Mutating a nanobody against an AIG2-like domain

The target is a gamma-glutamylcyclotransferase AIG2-like domain-containing protein from Geminocystaceae, of which the sequence here may be a single domain. The binder is a nanobody (VHH) of 126 residues, numbered sequentially rather than by an antibody scheme.

Target sequence: MIRVFVYGTLKPGGKYYKIYCQGKTLREIECWTKGKLFALSVGYPAMVKGEDQVFGYLLSFASFKDVENLDKLEGYSGIPYSPSNEYDRVKIMVYDEANQPIEDAWAYFMTEQKVKTLNGVYLPSGQWNG

Starting nanobody: QVQLVESGGGLVQAGGSLRLSCAASGRLFSRYTMGWYRQAPGKQRELVAAISRFGGTIYGDFVKGRFTISRGNAKNTVYLQMNSLSVEDTAVYYCAASPGPLGGFLFYGPNPEVYWGQGTQVTVSS

Co-folded model of the target and the binder:
Amino acid sequence: MIRVFVYGTLKPGGKYYKIYCQGKTLREIECWTKGKLFALSVGYPAMVKGEDQVFGYLLSFASFKDVENLDKLEGYSGIPYSPSNEYDRVKIMVYDEANQPIEDAWAYFMTEQKVKTLNGVYLPSGQWNG
Amino acid sequence: QVQLVESGGGLVQAGGSLRLSCAASGRLFSRYTMGWYRQAPGKQRELVAAISRFGGTIYGDFVKGRFTISRGNAKNTVYLQMNSLSVEDTAVYYCAASPGPLGGFLFYGPNPEVYWGQGTQVTVSS
């Protein structure tokens, strides 16, 4: 079981959910993680390291092959912090609505430099509704 | 808005090479994922290659190392170097641009967020 925190286009109802997630997850739970959320000028969000609450879903996949497909979508080469990566897949803790830790999960982070390059606009709500 | 104009297509003998170019208009080129698709008569349009703003690349399985995508951001141009061509490579080749992430091209068939060029014919003779 592979756990991934999603906060953007992969959320239930999101643009890529049906292609990459629907029918492939064993569990989907609303939760949050620590980070800082931006809306990119290109029309999708990015999270950088930070201490804000970023809201989303914990998706539990049965197969790592489904996570490999997420890596392809997100432009993660499998080599952490390669300059050519769009996002980097990083392990983080997710929290429930009572702010209690649930479990570790993978999440896709962008570097601050890449967010700046894509003219990211800070989302203080920690929610992306696109 | 983004406009895409392909060039470099034509007739080439099997085993030969061609270099396709796609000139993009618009101030957002440097923020877009760029790609090449192809469509042979009676077949579905298929991804040939894509390159992200940050230089990450993906290729269709049929490419097998024969083609290379690159981009020149100073000239707003994306290139496809095609080597070791065979008759199965005969198709119309389309330049495509998307604001989405690199892998969005894998499943971006008829998607209104993808801009398409008019296409350039590549014909490989035996």

The site spans several target loops, neighbouring helices and the strand residue Tyr44. It mixes nonpolar side chains, such as Ile19, Val42, Leu73 and Leu118, with charged ones, such as Lys15, Lys72 and Glu86. All three of the nanobody's complementarity-determining loops, CDR1 to CDR3, reach this surface.

Every structure and outcome here is computed, with nothing measured in a laboratory. Each mutant is made from, and compared with, the best design so far, called the parent.

1. The outcome of F54N is a large predicted loss of binding. In the parent, Phe54 of CDR2 lies against the target's Ser84, Glu86, Lys114 and Leu118. With asparagine there, the nanobody cannot be placed reliably on the target. A small polar amide probably cannot replace a ring that covers both a leucine and the carbon portions of polar side chains. Phe54 stays.

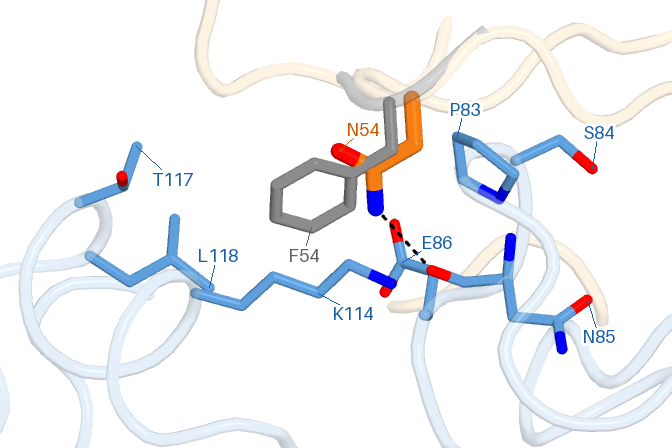
The F54N mutation, with the old side chain in gray, the new one in orange and target residues, including Ser84, Glu86, Lys114 and Leu118, in blue. Throughout, dashed lines are the polar contacts of just the one model drawn; the text follows the consensus of the predictions, so the two can differ.

2. For the mutant carrying R31H, S52K, G104L and F107M, the interface is predicted to bind far worse. In the parent, Arg31 of CDR1 hydrogen-bonds to target Ser41, and Ser52 of CDR2 rests on target Glu86. In CDR3, Gly104 grazes target Tyr16 and Leu73, while Phe107 covers target Ile19 and Tyr20. The mutant gives no dependable structure of the complex, and with all three loops altered, no single mutation can be blamed. None is kept.

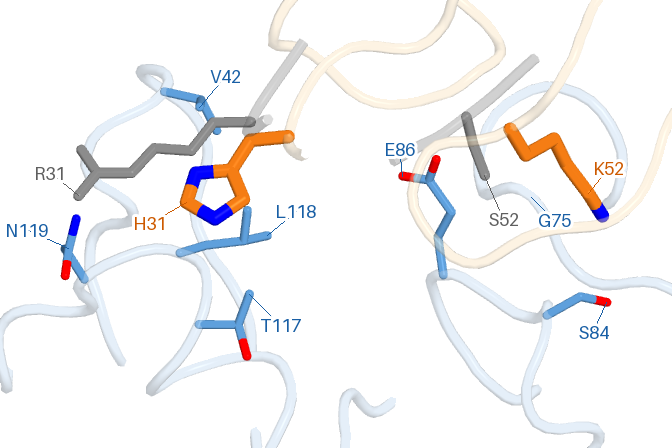
R31H and S52K, shown with target Val42, Ser84, Glu86 and Leu118.

3. G103R reads as a severe loss for predicted binding. Gly103 of CDR3 binds through its main chain, which hydrogen-bonds to target Tyr20 and to the backbone of target Lys72 and Leu73. The arginine mutant has no well-defined binding position. A reasonable inference is that so close an approach between backbones leaves little room for a large side chain. The parent is retained.

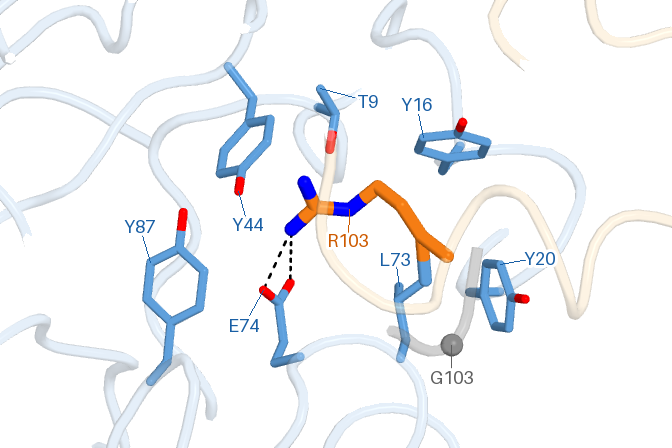
G103R, shown with target Tyr16, Tyr20, Tyr44 and Leu73.

4. Here G55D, G100S, L102F and F107L are examined, and predicted binding is diminished. Binder positions 55 and 100 remain at the margin of contact, and Phe102 meets target Gly75 as leucine does. The smaller Leu107 holds target Ile19 but gives up Tyr20. Nearby, Pro101 loses its packing against target Leu73, and Gly103 its bond to target Lys72. These changes suggest a less well seated CDR3, and the mutations are discarded.

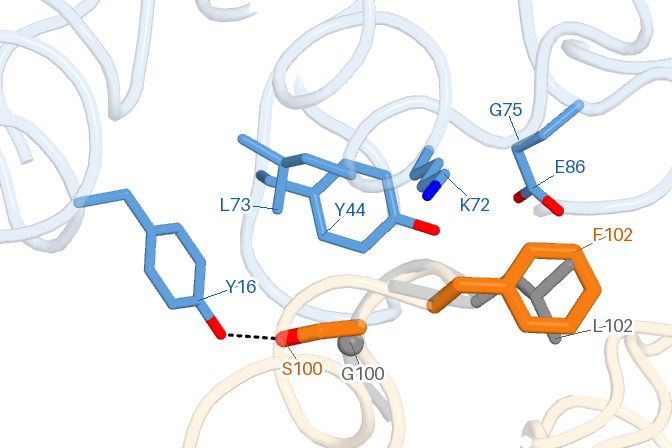
L102F and G100S, shown with target Tyr16, Tyr44, Leu73 and Gly75.

5. The computed binding call for P99L is a gain. Both proline and leucine at this CDR3 position touch target Val42, and in the mutant the binder's Arg53 also comes to rest against that valine. Leucine may fit the nonpolar side chain better, or removing the proline ring may let the loop settle differently. This mutant becomes the parent.

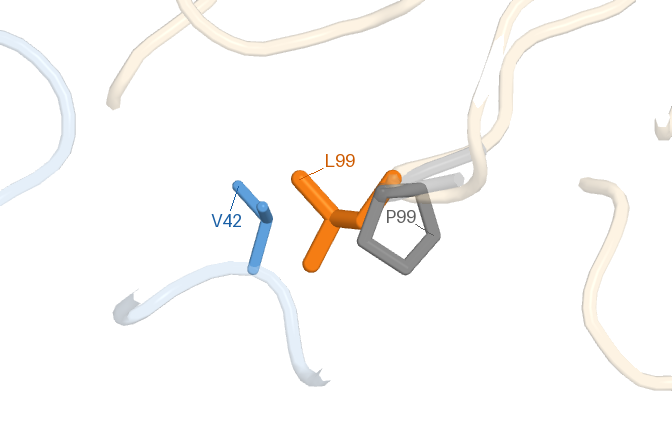
P99L, shown with target Val42.

6. Predicted affinity after S52T, F54Y, F107W and E113W stands far below that of the parent. The parent's Ser52 only brushes target Ser84, but Phe54 fills its patch by target Leu118, Phe107 contacts target Ile19, and Glu113 of CDR3 forms a salt bridge with target Lys15. No trustworthy arrangement emerges for the mutant. Enlarging two rings and removing a paired charge are all plausible costs, which this mutant cannot separate. The parent stands.

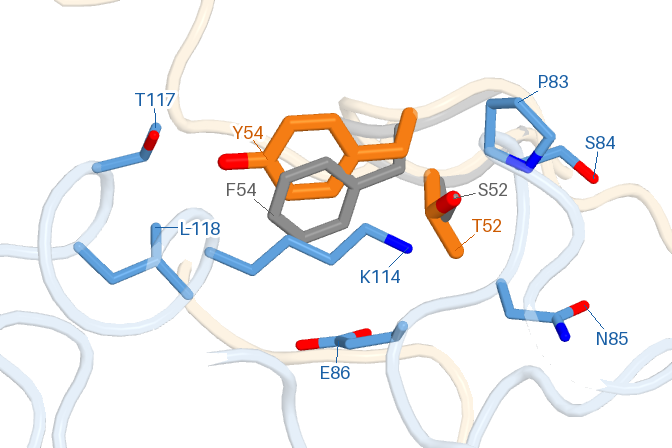
F54Y and S52T, with the mutant laid onto the parent's pose beside target Ser84, Glu86, Lys114 and Leu118.

7. The outcome of R53F is a loss of modelled binding. Arg53 of CDR2 lies against target Val42 and Leu118, hydrogen-bonds to target Tyr44 and pairs with the charge of target Glu86. Phe53 exchanges all this for contact with target Thr117. The binder's Arg31 loses its bond to target Ser41, and new contacts from Arg31, Phe54 and Leu102 do not compensate. This spot appears to suit a long carbon chain with a hydrogen-bonding tip, and Arg53 stays.

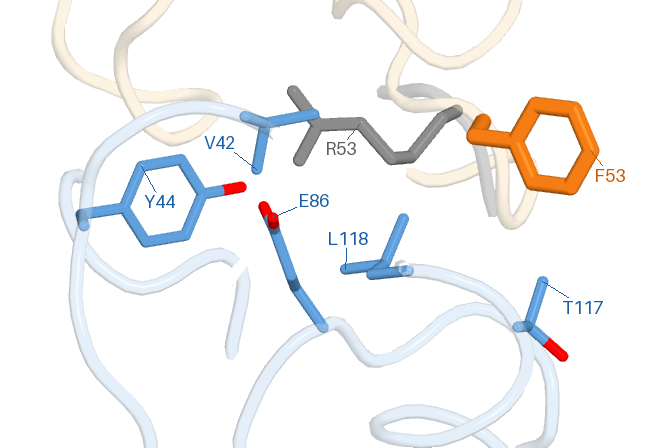
R53F, shown with target Val42, Tyr44, Glu86, Thr117 and Leu118.

8. For the mutant carrying R31L, G56L and I58Y, the interface is expected to bind better. In CDR2, Gly56 scarcely reaches target Ser84, whereas Leu56 spans target Gly75, Ser77 and Ser84. Tyr58 rests against target Lys72, where isoleucine has no lasting contact. Leu31 gives up the bond to target Ser41 and only skims target Thr117 and Leu118. Elsewhere, Phe107 regains target Tyr20 and Leu102 draws back from target Gly75. The added CDR2 surface is a plausible source of the gain, though no mutation is tested alone. All three pass into the new parent.

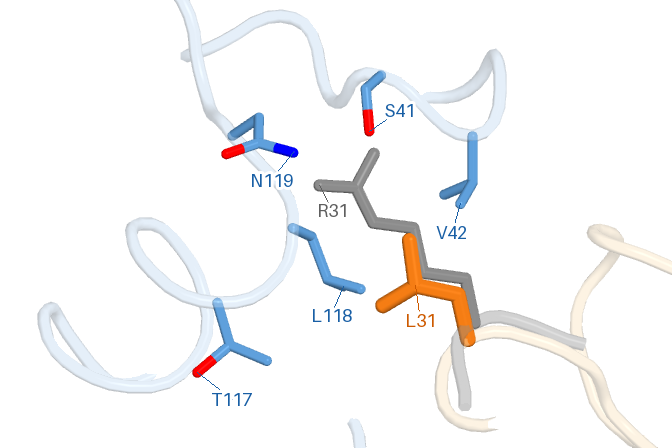
R31L, shown with target Ser41, Val42, Thr117 and Leu118.

9. S52K amounts to a loss for predicted binding. Ser52 makes only glancing contact with target Ser84, while lysine reaches target Gly75, hydrogen-bonds to the backbone of target Leu73 and forms a salt bridge with target Glu86. However, Leu99 loses its packing against target Val42, and Gly103 its bonds to target Tyr20 and Lys72. The lysine seems to win its own contacts at the expense of CDR3, so a mutation must be judged across the whole interface. Ser52 is retained.

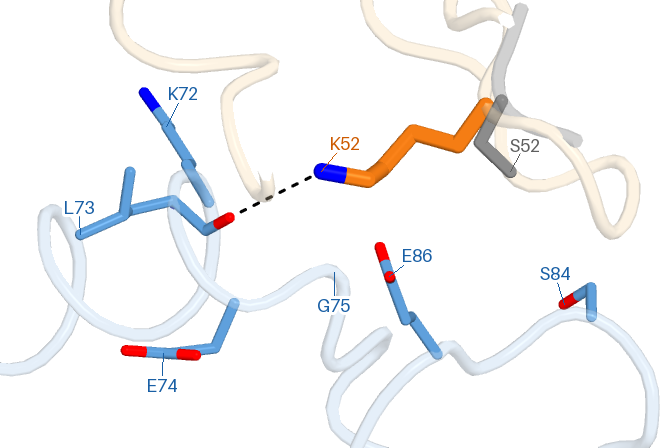
S52K, shown with target Leu73, Gly75, Ser84 and Glu86.

10. Here N111D is examined, and predicted binding is essentially unaffected. Asn111 of CDR3 has no persistent partner, whereas aspartate forms a salt bridge with target Lys15 and a hydrogen bond to target Tyr16. Such polar contacts may only just repay the cost of displacing water, and the lysine is already paired with the binder's Glu113. The parent is unchanged.

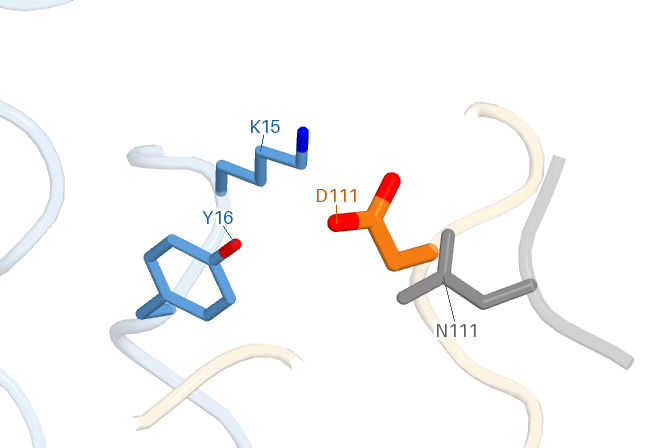
N111D, shown with target Lys15 and Tyr16.

11. The computed binding call for L56I, Y58F, L99P and E113D is a large loss. Each new residue keeps its predecessor's target partners: Gly75, Ser77 and Ser84 for Ile56, Lys72 for Phe58, Val42 for Pro99 and Lys15 for Asp113. The contacts therefore do not explain the result. L99P reverses an earlier gain and may contribute, but its share is unknown. The set is discarded.

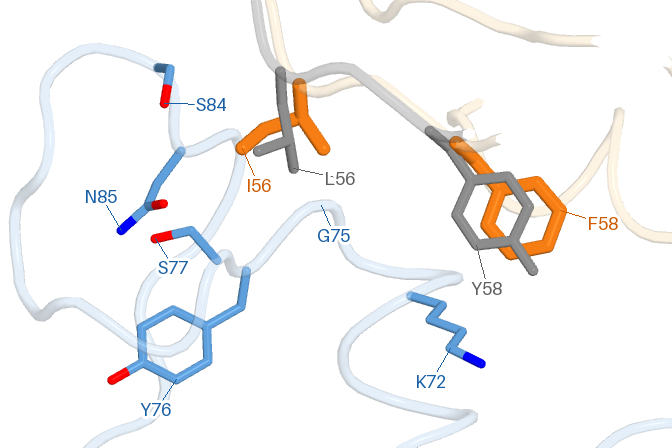
L56I and Y58F, shown with target Lys72, Gly75, Ser77 and Ser84.

12. Modelled affinity after F54Y, Y58R and L102I stands below that of the parent. Tyr54 keeps target Ser84, Glu86 and Lys114 but loses Leu118. Arg58 still lies along target Lys72, now bringing like charges together, and Ile102 touches the target as lightly as leucine does. Gly103 also loses its bond to target Lys72. Poorer ring packing and charge repulsion are both possible causes. The parent is kept.

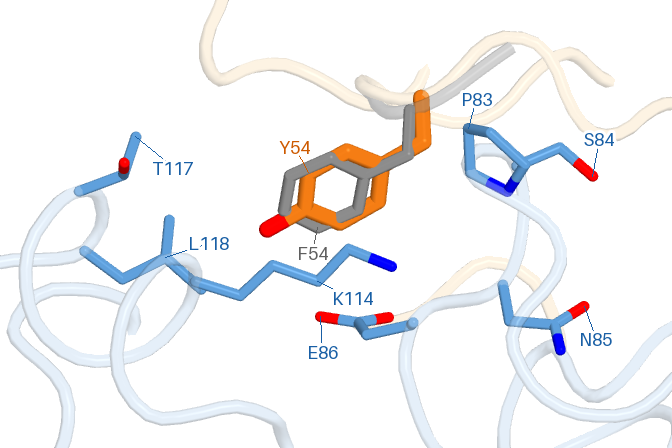
F54Y, shown with target Ser84, Glu86, Lys114 and Leu118.

13. The outcome of R53K, L56M and L106F is no real change in predicted binding. Lys53 preserves the contacts with target Val42, Leu118 and Tyr44, but not the salt bridge to Glu86. Met56 adds target Tyr76, and Phe106 of CDR3 firms up a light contact with target Lys72, while Tyr58 and Gly103 lose their hold on that lysine. Leu31 and Phe54 gain packing against target Leu118 and Thr117, respectively. Gains and losses may cancel, and lysine appears to stand in for arginine better than phenylalanine does. The parent stays.

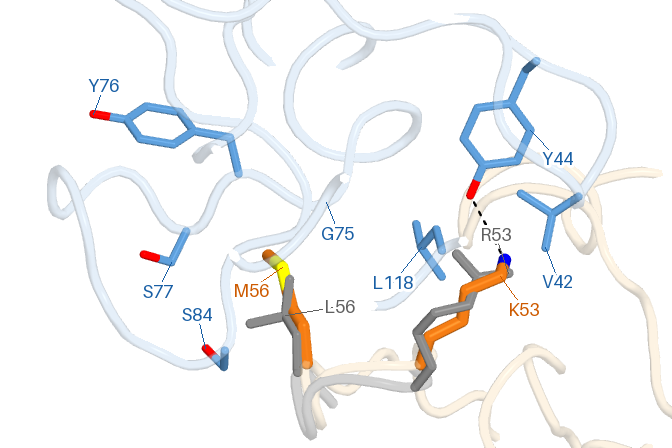
L56M and R53K, shown with target Val42, Tyr44, Gly75, Tyr76 and Ser84.

14. For the mutant carrying G104A, F105L, G109D and N111D, the interface is predicted to bind better. All four lie in CDR3. Ala104, like glycine, just brushes target Tyr16 and Leu73, and positions 105 and 109 have no lasting contact before or after. Asp111 pairs with target Lys15, and Leu31 now meets target Val42. Since N111D alone makes little difference, the gain probably needs at least one of the other mutations, perhaps through an effect on loop shape. All four are carried forward.

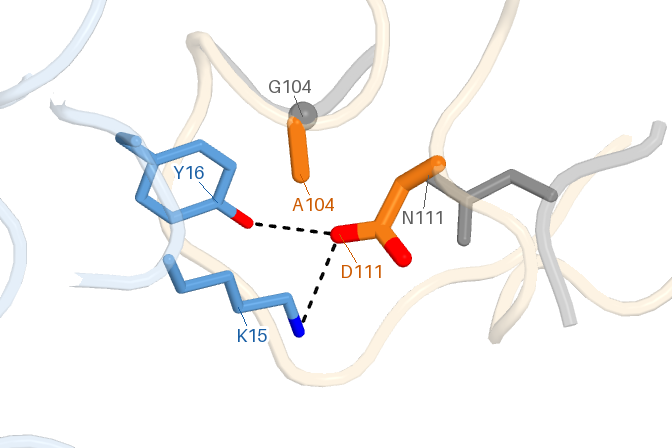
G104A and N111D, shown with target Lys15 and Tyr16.

15. Taken together, L56Q, L99W and G103L are a heavy loss for predicted binding. Gln56 keeps target Gly75 and Ser84 but loses Ser77, and Trp99 extends from target Val42 to Ser41 as well. Leu103 presses against target Lys72 and Leu73 without any of glycine's backbone hydrogen bonds, and Leu106 loses its packing on that lysine. The result with G103R makes position 103 a likely contributor, although the other mutations may share the cost. None is kept.

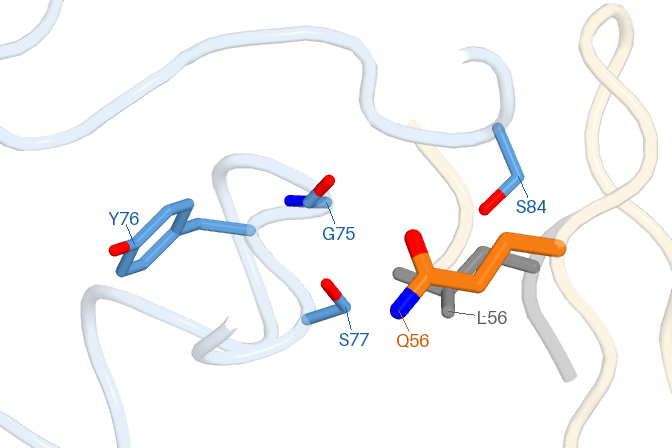
L56Q, shown with target Gly75, Tyr76, Ser77 and Ser84.

16. Here P101V is examined, and modelled binding is weakened. Valine retains this CDR3 proline's contacts with target Tyr44 and Leu73 and adds Glu86. Yet Leu31 and Arg53 both loosen from target Val42, and Gly103 loses its bond to target Tyr20. Because proline restricts the backbone, it probably helps hold a loop shape on which other contacts depend. Pro101 stays.

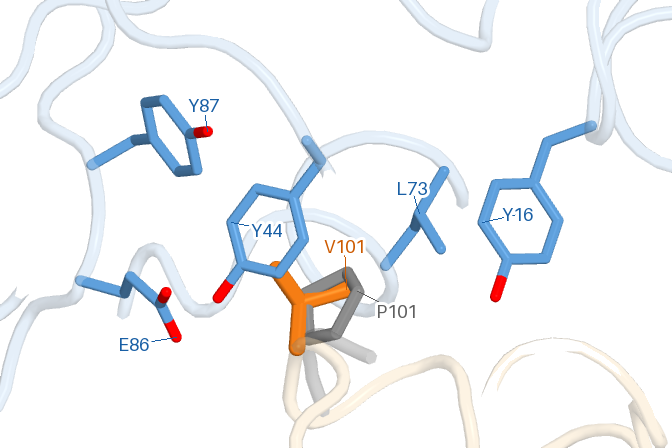
P101V, shown with target Tyr44, Leu73 and Glu86.

17. The computed binding call for L102Q, G103I, A104T and L106Q is a loss. Gln102 sits more closely against target Leu73 than leucine does, but Ile103 forfeits the backbone hydrogen bonds and only grazes target Lys72 and Leu73. Thr104 and Gln106 fall out of regular contact, and Pro101 trades target Leu73 for Glu86. The pattern again fits a need for glycine at 103, without isolating it. The parent is retained.

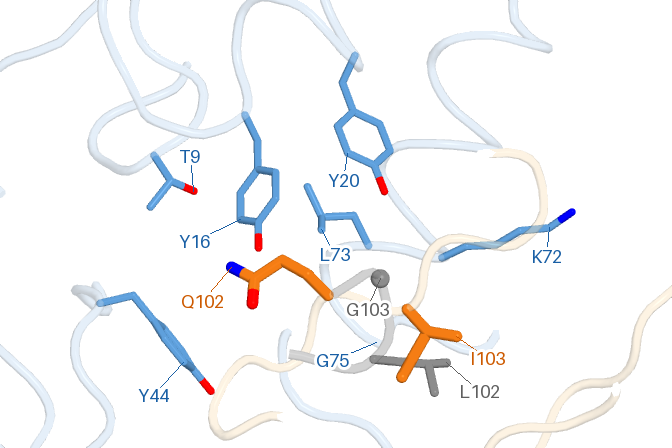
L102Q and G103I, shown with target Tyr20, Lys72, Leu73 and Gly75.

The best design overall is mutant 14, which carries R31L, G56L, I58Y, P99L, G104A, F105L, G109D and N111D. It is predicted to bind far better than the starting nanobody, and its interface is modelled with confidence.

Final nanobody: QVQLVESGGGLVQAGGSLRLSCAASGRLFSLYTMGWYRQAPGKQRELVAAISRFGLTYYGDFVKGRFTISRGNAKNTVYLQMNSLSVEDTAVYYCAASLGPLGALLFYDPDPEVYWGQGTQVTVSS

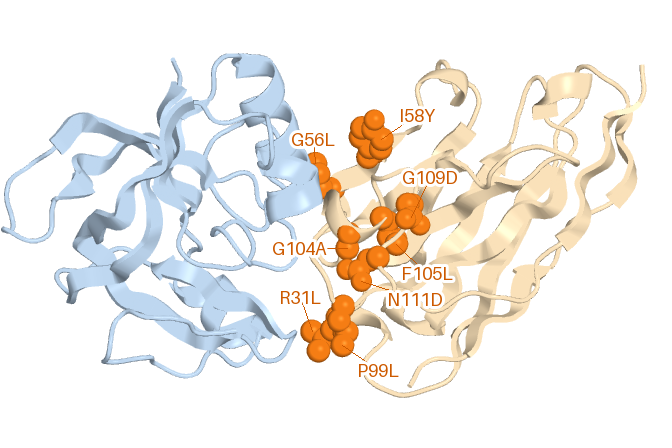
The whole final complex, with the target in pale blue, the nanobody in pale orange and the side chains that differ from the start as orange spheres.

The predictions favor a binder whose CDR3 backbone lies close against target Tyr20, Lys72 and Leu73, with glycine at 103 and proline at 101. In CDR2 they favor phenylalanine at 54, against target Ser84, Glu86, Lys114 and Leu118, and a long, positively charged hydrogen-bond donor at 53, reaching target Val42 and Tyr44. Leucine is preferred to proline at 99, beside target Val42. Each of these positions is supported by a single mutation.

Less certainly, because the evidence comes from combined mutations, the predictions favor leucine or methionine at binder position 56, tyrosine at 58 and a nonpolar residue at 106 around target Lys72, phenylalanine at 107 over target Ile19, and glutamate at 113 facing target Lys15. They disfavor a bulky side chain at binder position 103, valine at 101, asparagine at 54, phenylalanine at 53 and lysine at 52. Added contacts tend to go unrewarded when they cost the CDR3 backbone its hydrogen bonds to the target.